A tyrosine on one strand of the target, a head decoration protein, lies against two leucines from CDR3 of the starting nanobody. The site around it mixes glutamates with valines, a proline and a second tyrosine.

Target: MAHFDKPAIGVSSPVGRNQYLRSSRGIKYDSYTAAAGAFTEDTYENGVGVDEKIKVLQSGEAMAKITSGADAGKVGPYQVGATDGRADAANLVGLSESYIPSQLNERDVDISVVYEATAVQGWCTIRQADGKRIPLTDTVADALRGKKGLAITFK

Starting nanobody: QLQLQESGPGLVKPSETLSLTCTVSGGSISTLNYFWGWIRQPPGKGLEWIGHIIVGGTARYNPSLENRVTISVDTSKNQFSLKLSSVTAADTAVYYCARWVLGFTGKLVIDVRGQGTLVTVSS

Here is the predicted structure of the unmutated complex.
């Protein structure tokens, strides 16, 4: 069982807002609206035995333009099997600079997306068809490096 | 170092509202990416989640309590609060305020907790 009543001070905070970036130099980003409907809730155990369902945008998620439906023109995570354009590497817009831990449960959220940077590939993610994050694939990394308007190098 | 301190009445009558405040010191409640909230421990029982809130967002509550509970934030005072209405003897517990963070492995982790305050519901 989870146990937290010990009087120890520990660092367990999220680390990694922008940790996927190797350098603060040469970062360029732009603003987009992240569509709440493009996010799957995941289950998070809250340290006291209760599961919470939360839509989370992690920084370093590959982001894609939504091209169809009510959310067309907004962005969401690049996701295998998505039918709204987010499974198409041609629609990639970059890597999320933003970390949005809960607000997507309620509404769309304006975010920053990095389109030029040097990044660590293993700390960037895409989504599987079920909405779970996995490490960025080589195919998506190649698209982020080579697609017109994107200049993300992985080192 | 950030610290949390509970304050409020230690005795509340049945059917009334339990009201607690948590004061944040050594840091700002407005720091992004944290959940601020409450847990309690009834005598002889385990910890029970009451709820938490992100500043600028909506509170999330234990479903068993959600009809009676309100958590709110006052950023100007660096405080957040708990109101639990229509209390009964079953609400007697040690109440703790706490801060959660979404941890590295995708779990919510309590990383700071207050020392707790006993609230007794009694005539």
């Amino acid at each position: 069982m989870a146990h937290f009543d010990k009087p120890a001070i520990g660092v367990s905070s999220p680390v990694g807002r922008n940790q996927y970036l190797r350098s603060s130099r040469g970062i360029k980003y732009d603003s987009y609206t992240a569509a709440a409907g493009a996010f799957t809730e995941d289950t998070y155990e809250n340290g006291v035995g209760v599961d919470e369902k939360i839509k989370v945008l992690q920084s370093g998620e590959a982001m894609a333009k939504i091209t169809s439906g009510a959310d067309a023109g907004k962005v969401g995570p690049y996701q295998v099997g998505a039918t709204d354009g987010r499974a198409d590497a041609a629609n990639l817009v970059g890597l999320s600079e933003s970390y949005i831990p809960s607000q997507l449960n309620e509404r769309d959220v304006d975010i920053s997306v990095v389109y030029e940077a040097t990044a660590v590939q293993g700390w960037c993610t895409i989504r599987q068809a079920d909405g779970k994050r996995i490490p960025l694939t080589d195919t998506v990394a190649d698209a982020l490096r080579g697609k017109k308007g994107l200049a993300i190098t992985f080192k | 170092q950030l610290q949390l301190q509970e304050s409020g009445p230690g005795l509340v009558k049945p059917s009334e509202t339990l009201s607690l405040t948590c004061t944040v010191s050594g840091g700002s409640i407005s720091t992004l990416n944290y959940f601020w909230g409450w847990i309690r421990q009834p005598p002889g029982k385990g910890l029970e989640w009451i709820g938490h809130i992100i500043v600028g967002g909506t509170a999330r509550y234990n479903p068993s309590l959600e009809n009676r509970v309100t958590i709110s934030v006052d950023t100007s005072k660096n405080q957040f609060s708990l109101k639990l209405s229509s209390v009964t003897a079953a609400d007697t517990a040690v109440y703790y305020c706490a801060r959660w963070v979404l941890g590295f492995t995708g779990k919510l982790v309590i990383d700071v907790r207050g020392q707790g305050t006993l609230v007794t519901v009694s005539s």

None of these binders has been made or tested, so all structures and outcomes are predictions. Numbering runs sequentially along each chain, without an antibody scheme. Each candidate is compared with the reference, the best design so far.

## Gly57Ala

Binder Gly57, in CDR2, just brushes target Glu106. Does Gly57Ala raise predicted binding?

It does, and this candidate becomes the reference. Alanine lightly touches target Gln103 and Glu106, while binder Leu102 gains contact with target Pro101. The methyl group may begin to fill a gap beside the target's helix.

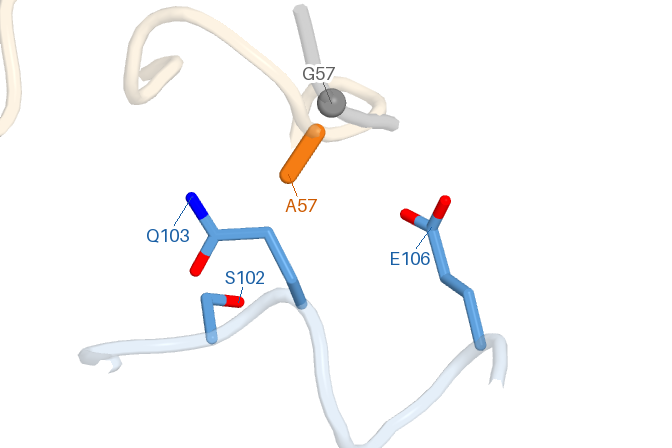
Gly57Ala, with the old residue gray, the new one orange, and target Ser102, Gln103 and Glu106 blue. The close-ups each come from a single predicted structure, whose polar contacts are dashed; the text follows the consensus of the predictions, so the two can differ.

## Lys107Ile

Binder Lys107, in CDR3, grazes target Tyr44 and Glu45. Gain, loss or no change from Lys107Ile?

Essentially no change is predicted, so the reference stays. Isoleucine grazes the same pair plus target Lys6, contacts probably too light to matter.

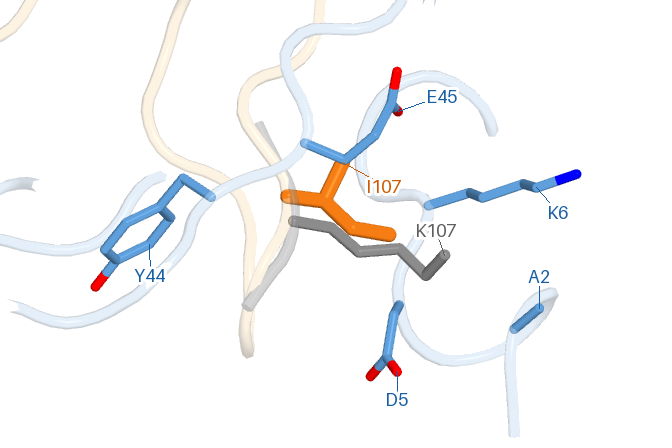
Lys107Ile with target Lys6, Tyr44 and Glu45.

## Ala57Leu

Binder Ala57 only just reaches target Gln103 and Glu106. Should I expect Ala57Leu to boost binding?

Yes, a boost is predicted, and the edit is kept. Leucine rests against target Ser102, Gln103 and Glu106. The pose shifts and some contacts go, including a backbone hydrogen bond from binder Gly56 to target Arg107, but fuller packing by the helix seems to outweigh them.

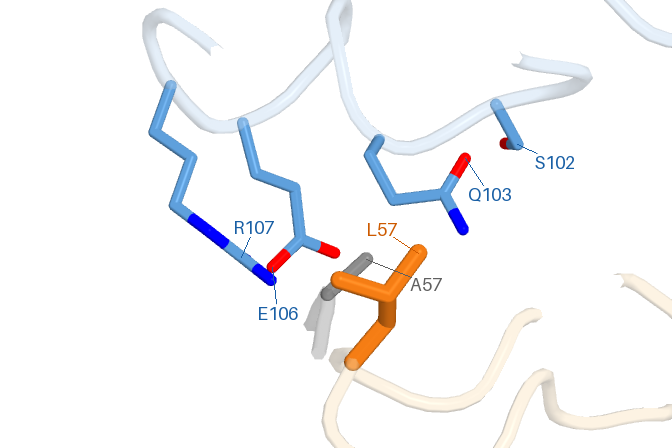
Ala57Leu with target Ser102, Gln103, Glu106 and Arg107.

## Ile54His

Binder Ile54, in CDR2, skims target Pro101, Ser102 and Gln103. Does Ile54His strengthen binding?

It doesn't; predicted binding falls sharply, and isoleucine stays. Histidine presses on target Pro101, but the binder shifts. CDR3 gains one contact and loses others, including the backbone hydrogen bond between binder Gly106 and target Glu45. A polar ring may fit here only by displacing that loop.

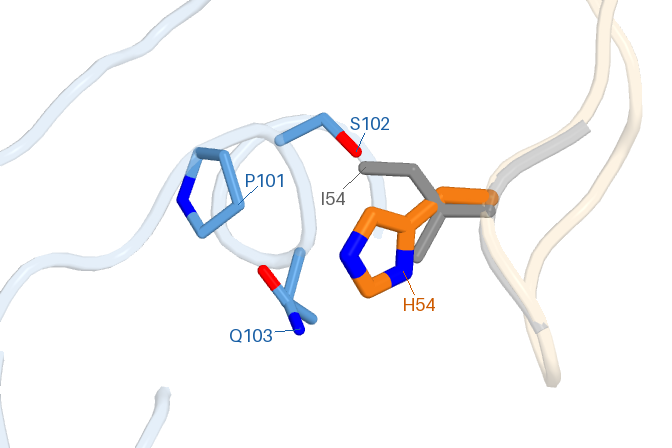
Ile54His with target Pro101, Ser102 and Gln103.

## Gly106Pro

Binder Gly106, in CDR3, shares a backbone hydrogen bond with target Glu45. Is Gly106Pro a gain, a loss or neither?

Neither, by prediction, and the reference stands. Proline keeps the bond and adds packing against target Tyr44, so an extra contact need not bring a benefit.

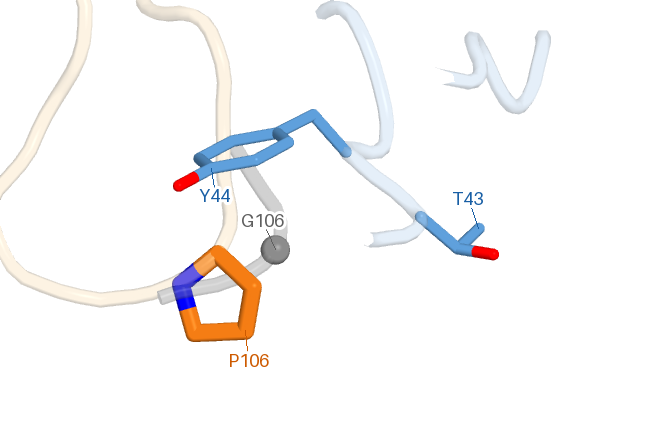
Gly106Pro with target Thr43 and Tyr44.

## Arg60Asn

Binder Arg60, in CDR2, forms a salt bridge with target Glu52 and hydrogen bonds to target Ser102 and the Lys53 backbone. Should I expect tighter binding from Arg60Asn?

No, expect a decline; arginine is retained. Asparagine makes no lasting target contact, and the pose moves. A short, neutral side chain presumably cannot replace arginine's reach and charge.

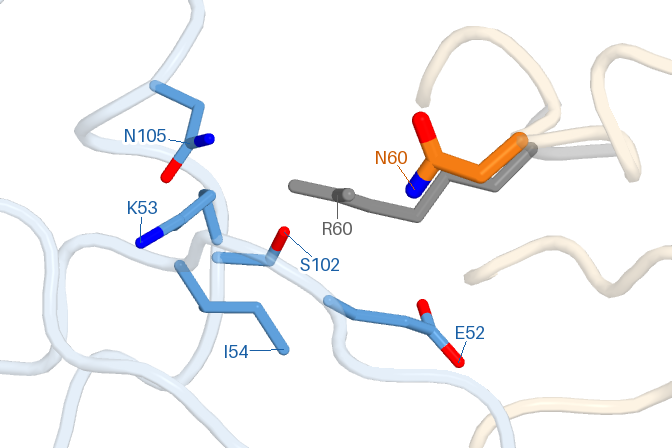
Arg60Asn with target Glu52, Lys53 and Ser102.

## Leu32Phe

Binder Leu32, in CDR1, has no consistent contact with the target. Does Leu32Phe raise binding?

It doesn't; computed binding is about flat, and the edit is dropped. The ring merely brushes target Gln103, probably burying little surface.

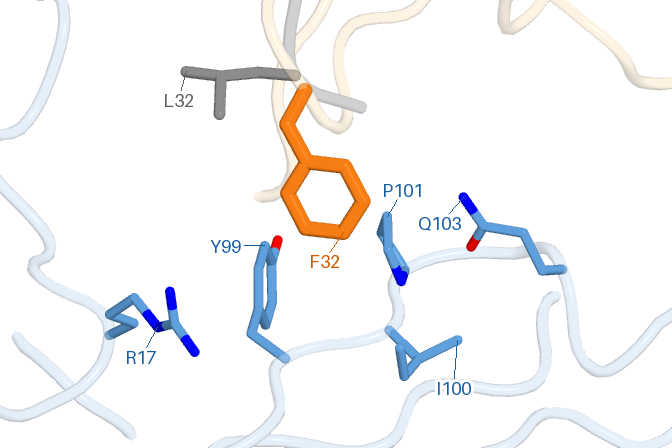
Leu32Phe with target Tyr99, Pro101 and Gln103.

## Arg60Trp, Val109Phe, Asp111Phe and Val112Ile

Binder Arg60 pairs with target Glu52. In CDR3, Val109 lies against target Ala8, Asp111 grazes target Ile9, and Val112 has no regular partner. Gain, loss or no change from Arg60Trp, Val109Phe, Asp111Phe and Val112Ile together?

A large predicted loss, and none is kept. The candidate cannot be placed reliably on the target, so its contacts are unknown. Losing the salt bridge plausibly contributes, as with Arg60Asn, but no single edit can be blamed.

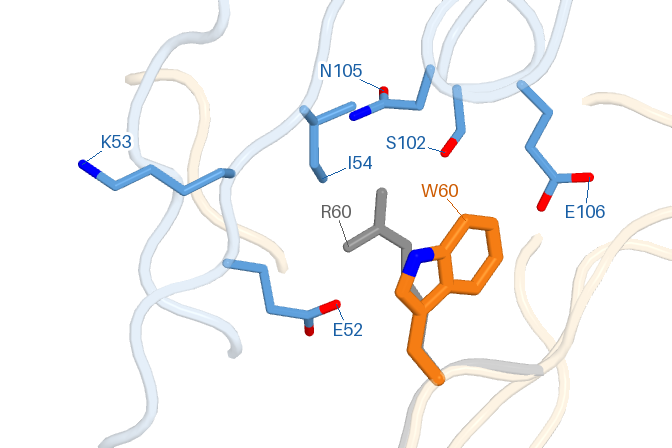
Arg60Trp, laid onto the earlier design's pose, with target Glu52, Lys53 and Ser102.

## Asp111Glu

Binder Asp111 makes glancing contact with target Ile9. Should I expect Asp111Glu to improve binding?

No, expect about the same, with the reference unchanged. The pose shifts, glutamate finds no stable partner, and binder Trp100 stops packing against target Asn46. A longer acid appears to be tolerated.

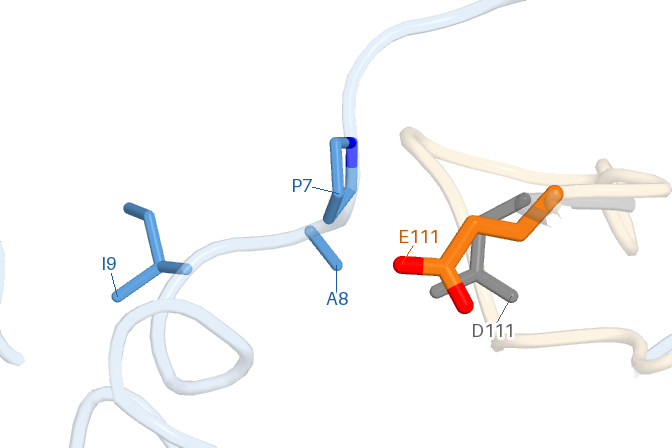
Asp111Glu with target Pro7, Ala8 and Ile9.

## Leu32Gly, Phe35Trp, Gly106Arg and Leu108Ile

In CDR1, Leu32 has no steady partner and Phe35 leans on target Ser102. In CDR3, Gly106 and Leu108 form backbone hydrogen bonds with target Glu45, and Leu108 also meets target Asn46. Do Leu32Gly, Phe35Trp, Gly106Arg and Leu108Ile together raise predicted binding?

They do, and all four enter the reference. In a shifted pose, the backbone of binder Gly32 hydrogen-bonds to target Gln103, and binder Trp35 covers target Ile54 and Pro101. Binder Arg106 lies along target Asp42 and Tyr44, forming a salt bridge with the aspartate, though near the target's like-charged Lys132. Binder Ile108 nestles against target Tyr44, Asn46 and Ile54 and adds a backbone bond to target Gly47. Both bonds to target Glu45 persist. Packing and charge pairing may each help, but the credit belongs to the set.

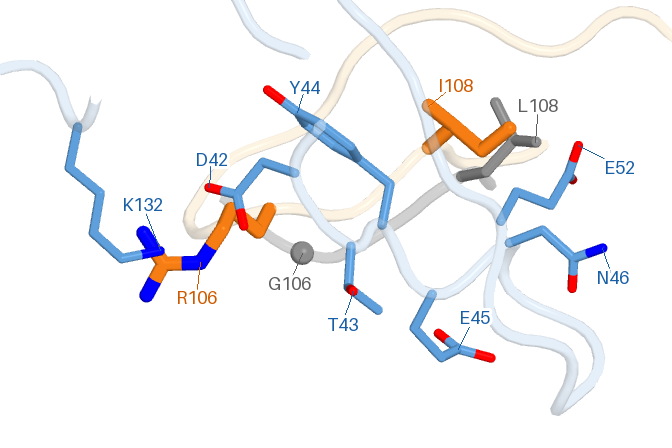
Leu108Ile and Gly106Arg with target Asp42, Tyr44, Glu45, Asn46 and Lys132.

## Leu102Trp

Binder Leu102, in CDR3, sits among target Tyr44, Val56 and Tyr99. Gain, loss or no change from Leu102Trp?

A predicted loss, so leucine stays. Tryptophan keeps those partners, reaches target Ile54 and Pro101, and hydrogen-bonds to target Tyr99. However, the pose moves, and binder Asn33 and Trp35 lose their packing on those same three residues. The large ring probably crowds out CDR1.

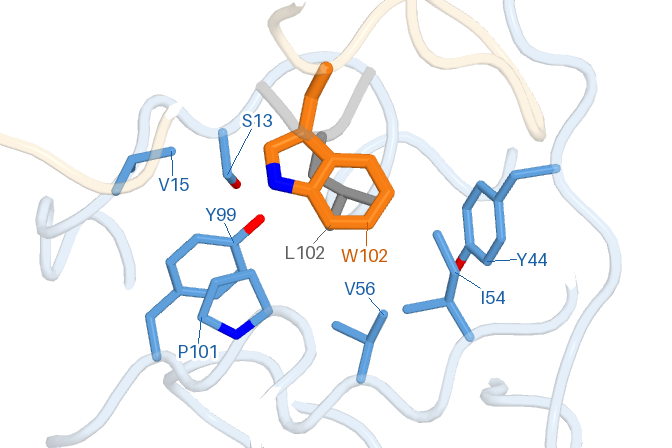
Leu102Trp with target Tyr44, Ile54, Val56, Tyr99 and Pro101.

## Leu57Gly

Binder Leu57 rests against target Ser102, Gln103 and Glu106. Should I expect a boost from Leu57Gly?

No, expect a steep decline; leucine is retained. Glycine holds none of those contacts, and the binder shifts. Together with the gains from alanine and then leucine, this suggests that filling the space beside the helix matters.

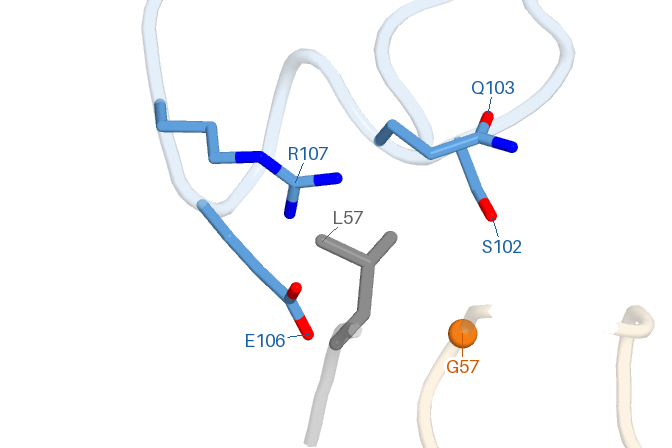
Leu57Gly with target Ser102, Gln103 and Glu106.

## Ile108Glu

Binder Ile108 contacts target Tyr44, Asn46 and Ile54, with backbone bonds to target Glu45 and Gly47. Does Ile108Glu raise binding?

It doesn't; it lowers modelled binding and is discarded. The backbone bonds survive a shift in pose, but contact with target Ile54 is lost and the new carboxylate lies near target Glu52. Charge repulsion and poorer hydrophobic packing are likely causes.

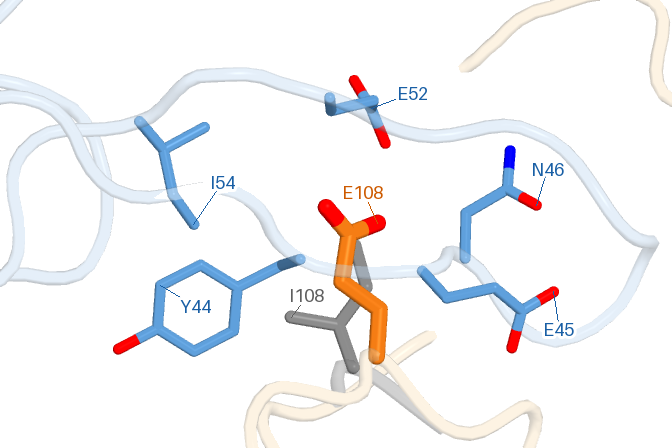
Ile108Glu with target Tyr44, Asn46, Glu52 and Ile54.

## Asp111Val

Binder Asp111 has no persistent target contact in the current reference. Does Asp111Val bring a gain, a loss or no change?

A large computed loss, so aspartate stays. No dependable pose emerges, and the contacts do not explain the result. Since glutamate is tolerated, an acid here may support the shape of CDR3.

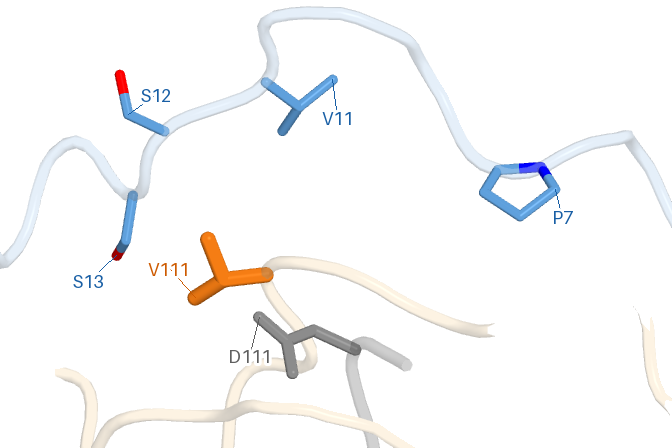
Asp111Val with target Pro7, Val11, Ser12 and Ser13.

## Lys107Arg

Binder Lys107 still only skims target Tyr44 and Glu45. Should I expect Lys107Arg to boost binding?

No, expect little change, and the reference stands. Arginine makes the same faint contacts. As with isoleucine, the side chain seems to contribute little.

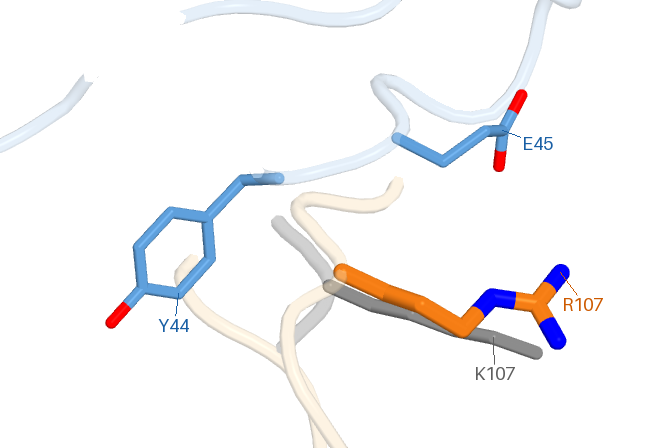
Lys107Arg with target Tyr44 and Glu45.

## What does this target want from a binder?

The best design overall carries Leu32Gly, Phe35Trp, Gly57Leu, Gly106Arg and Leu108Ile. It is predicted to bind far better than the start, with moderate confidence in the modelled interface.

Final nanobody: QLQLQESGPGLVKPSETLSLTCTVSGGSISTGNYWWGWIRQPPGKGLEWIGHIIVGLTARYNPSLENRVTISVDTSKNQFSLKLSSVTAADTAVYYCARWVLGFTRKIVIDVRGQGTLVTVSS

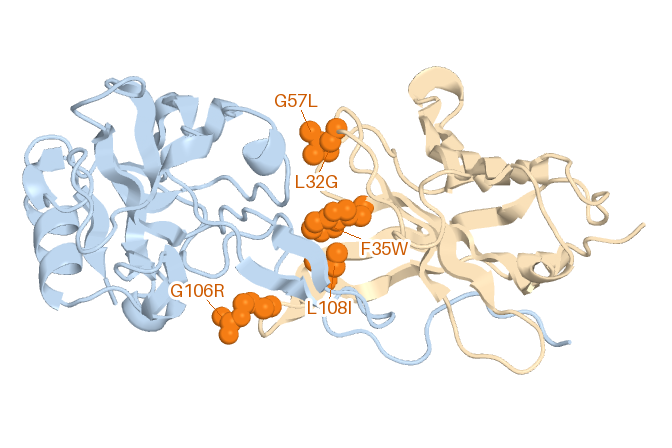
The final complex, with the target pale blue, the binder pale orange, and side chains that differ from the start as orange spheres.

In the binder's CDR2, the predictions favor leucine at 57 against the target's helix, isoleucine at 54 beside target Pro101, and a long, positive Arg60 facing target Glu52. In CDR3, they favor medium-sized hydrophobic side chains at 102 and 108 against target Tyr44, alongside backbone pairing with target Glu45 and Gly47. Binder Gly32, Trp35 and Arg106 are supported only as a group with Ile108. Framework Ile39, Leu47 and Trp49 surround target Val48, though no candidate probes them.

The predictions argue against giving the binder glycine at 57, histidine at 54, asparagine at 60, tryptophan at 102 or glutamate at 108. Binder position 107 accepts both substitutions tried, whereas 111 seems best kept acidic despite its lack of steady target contact.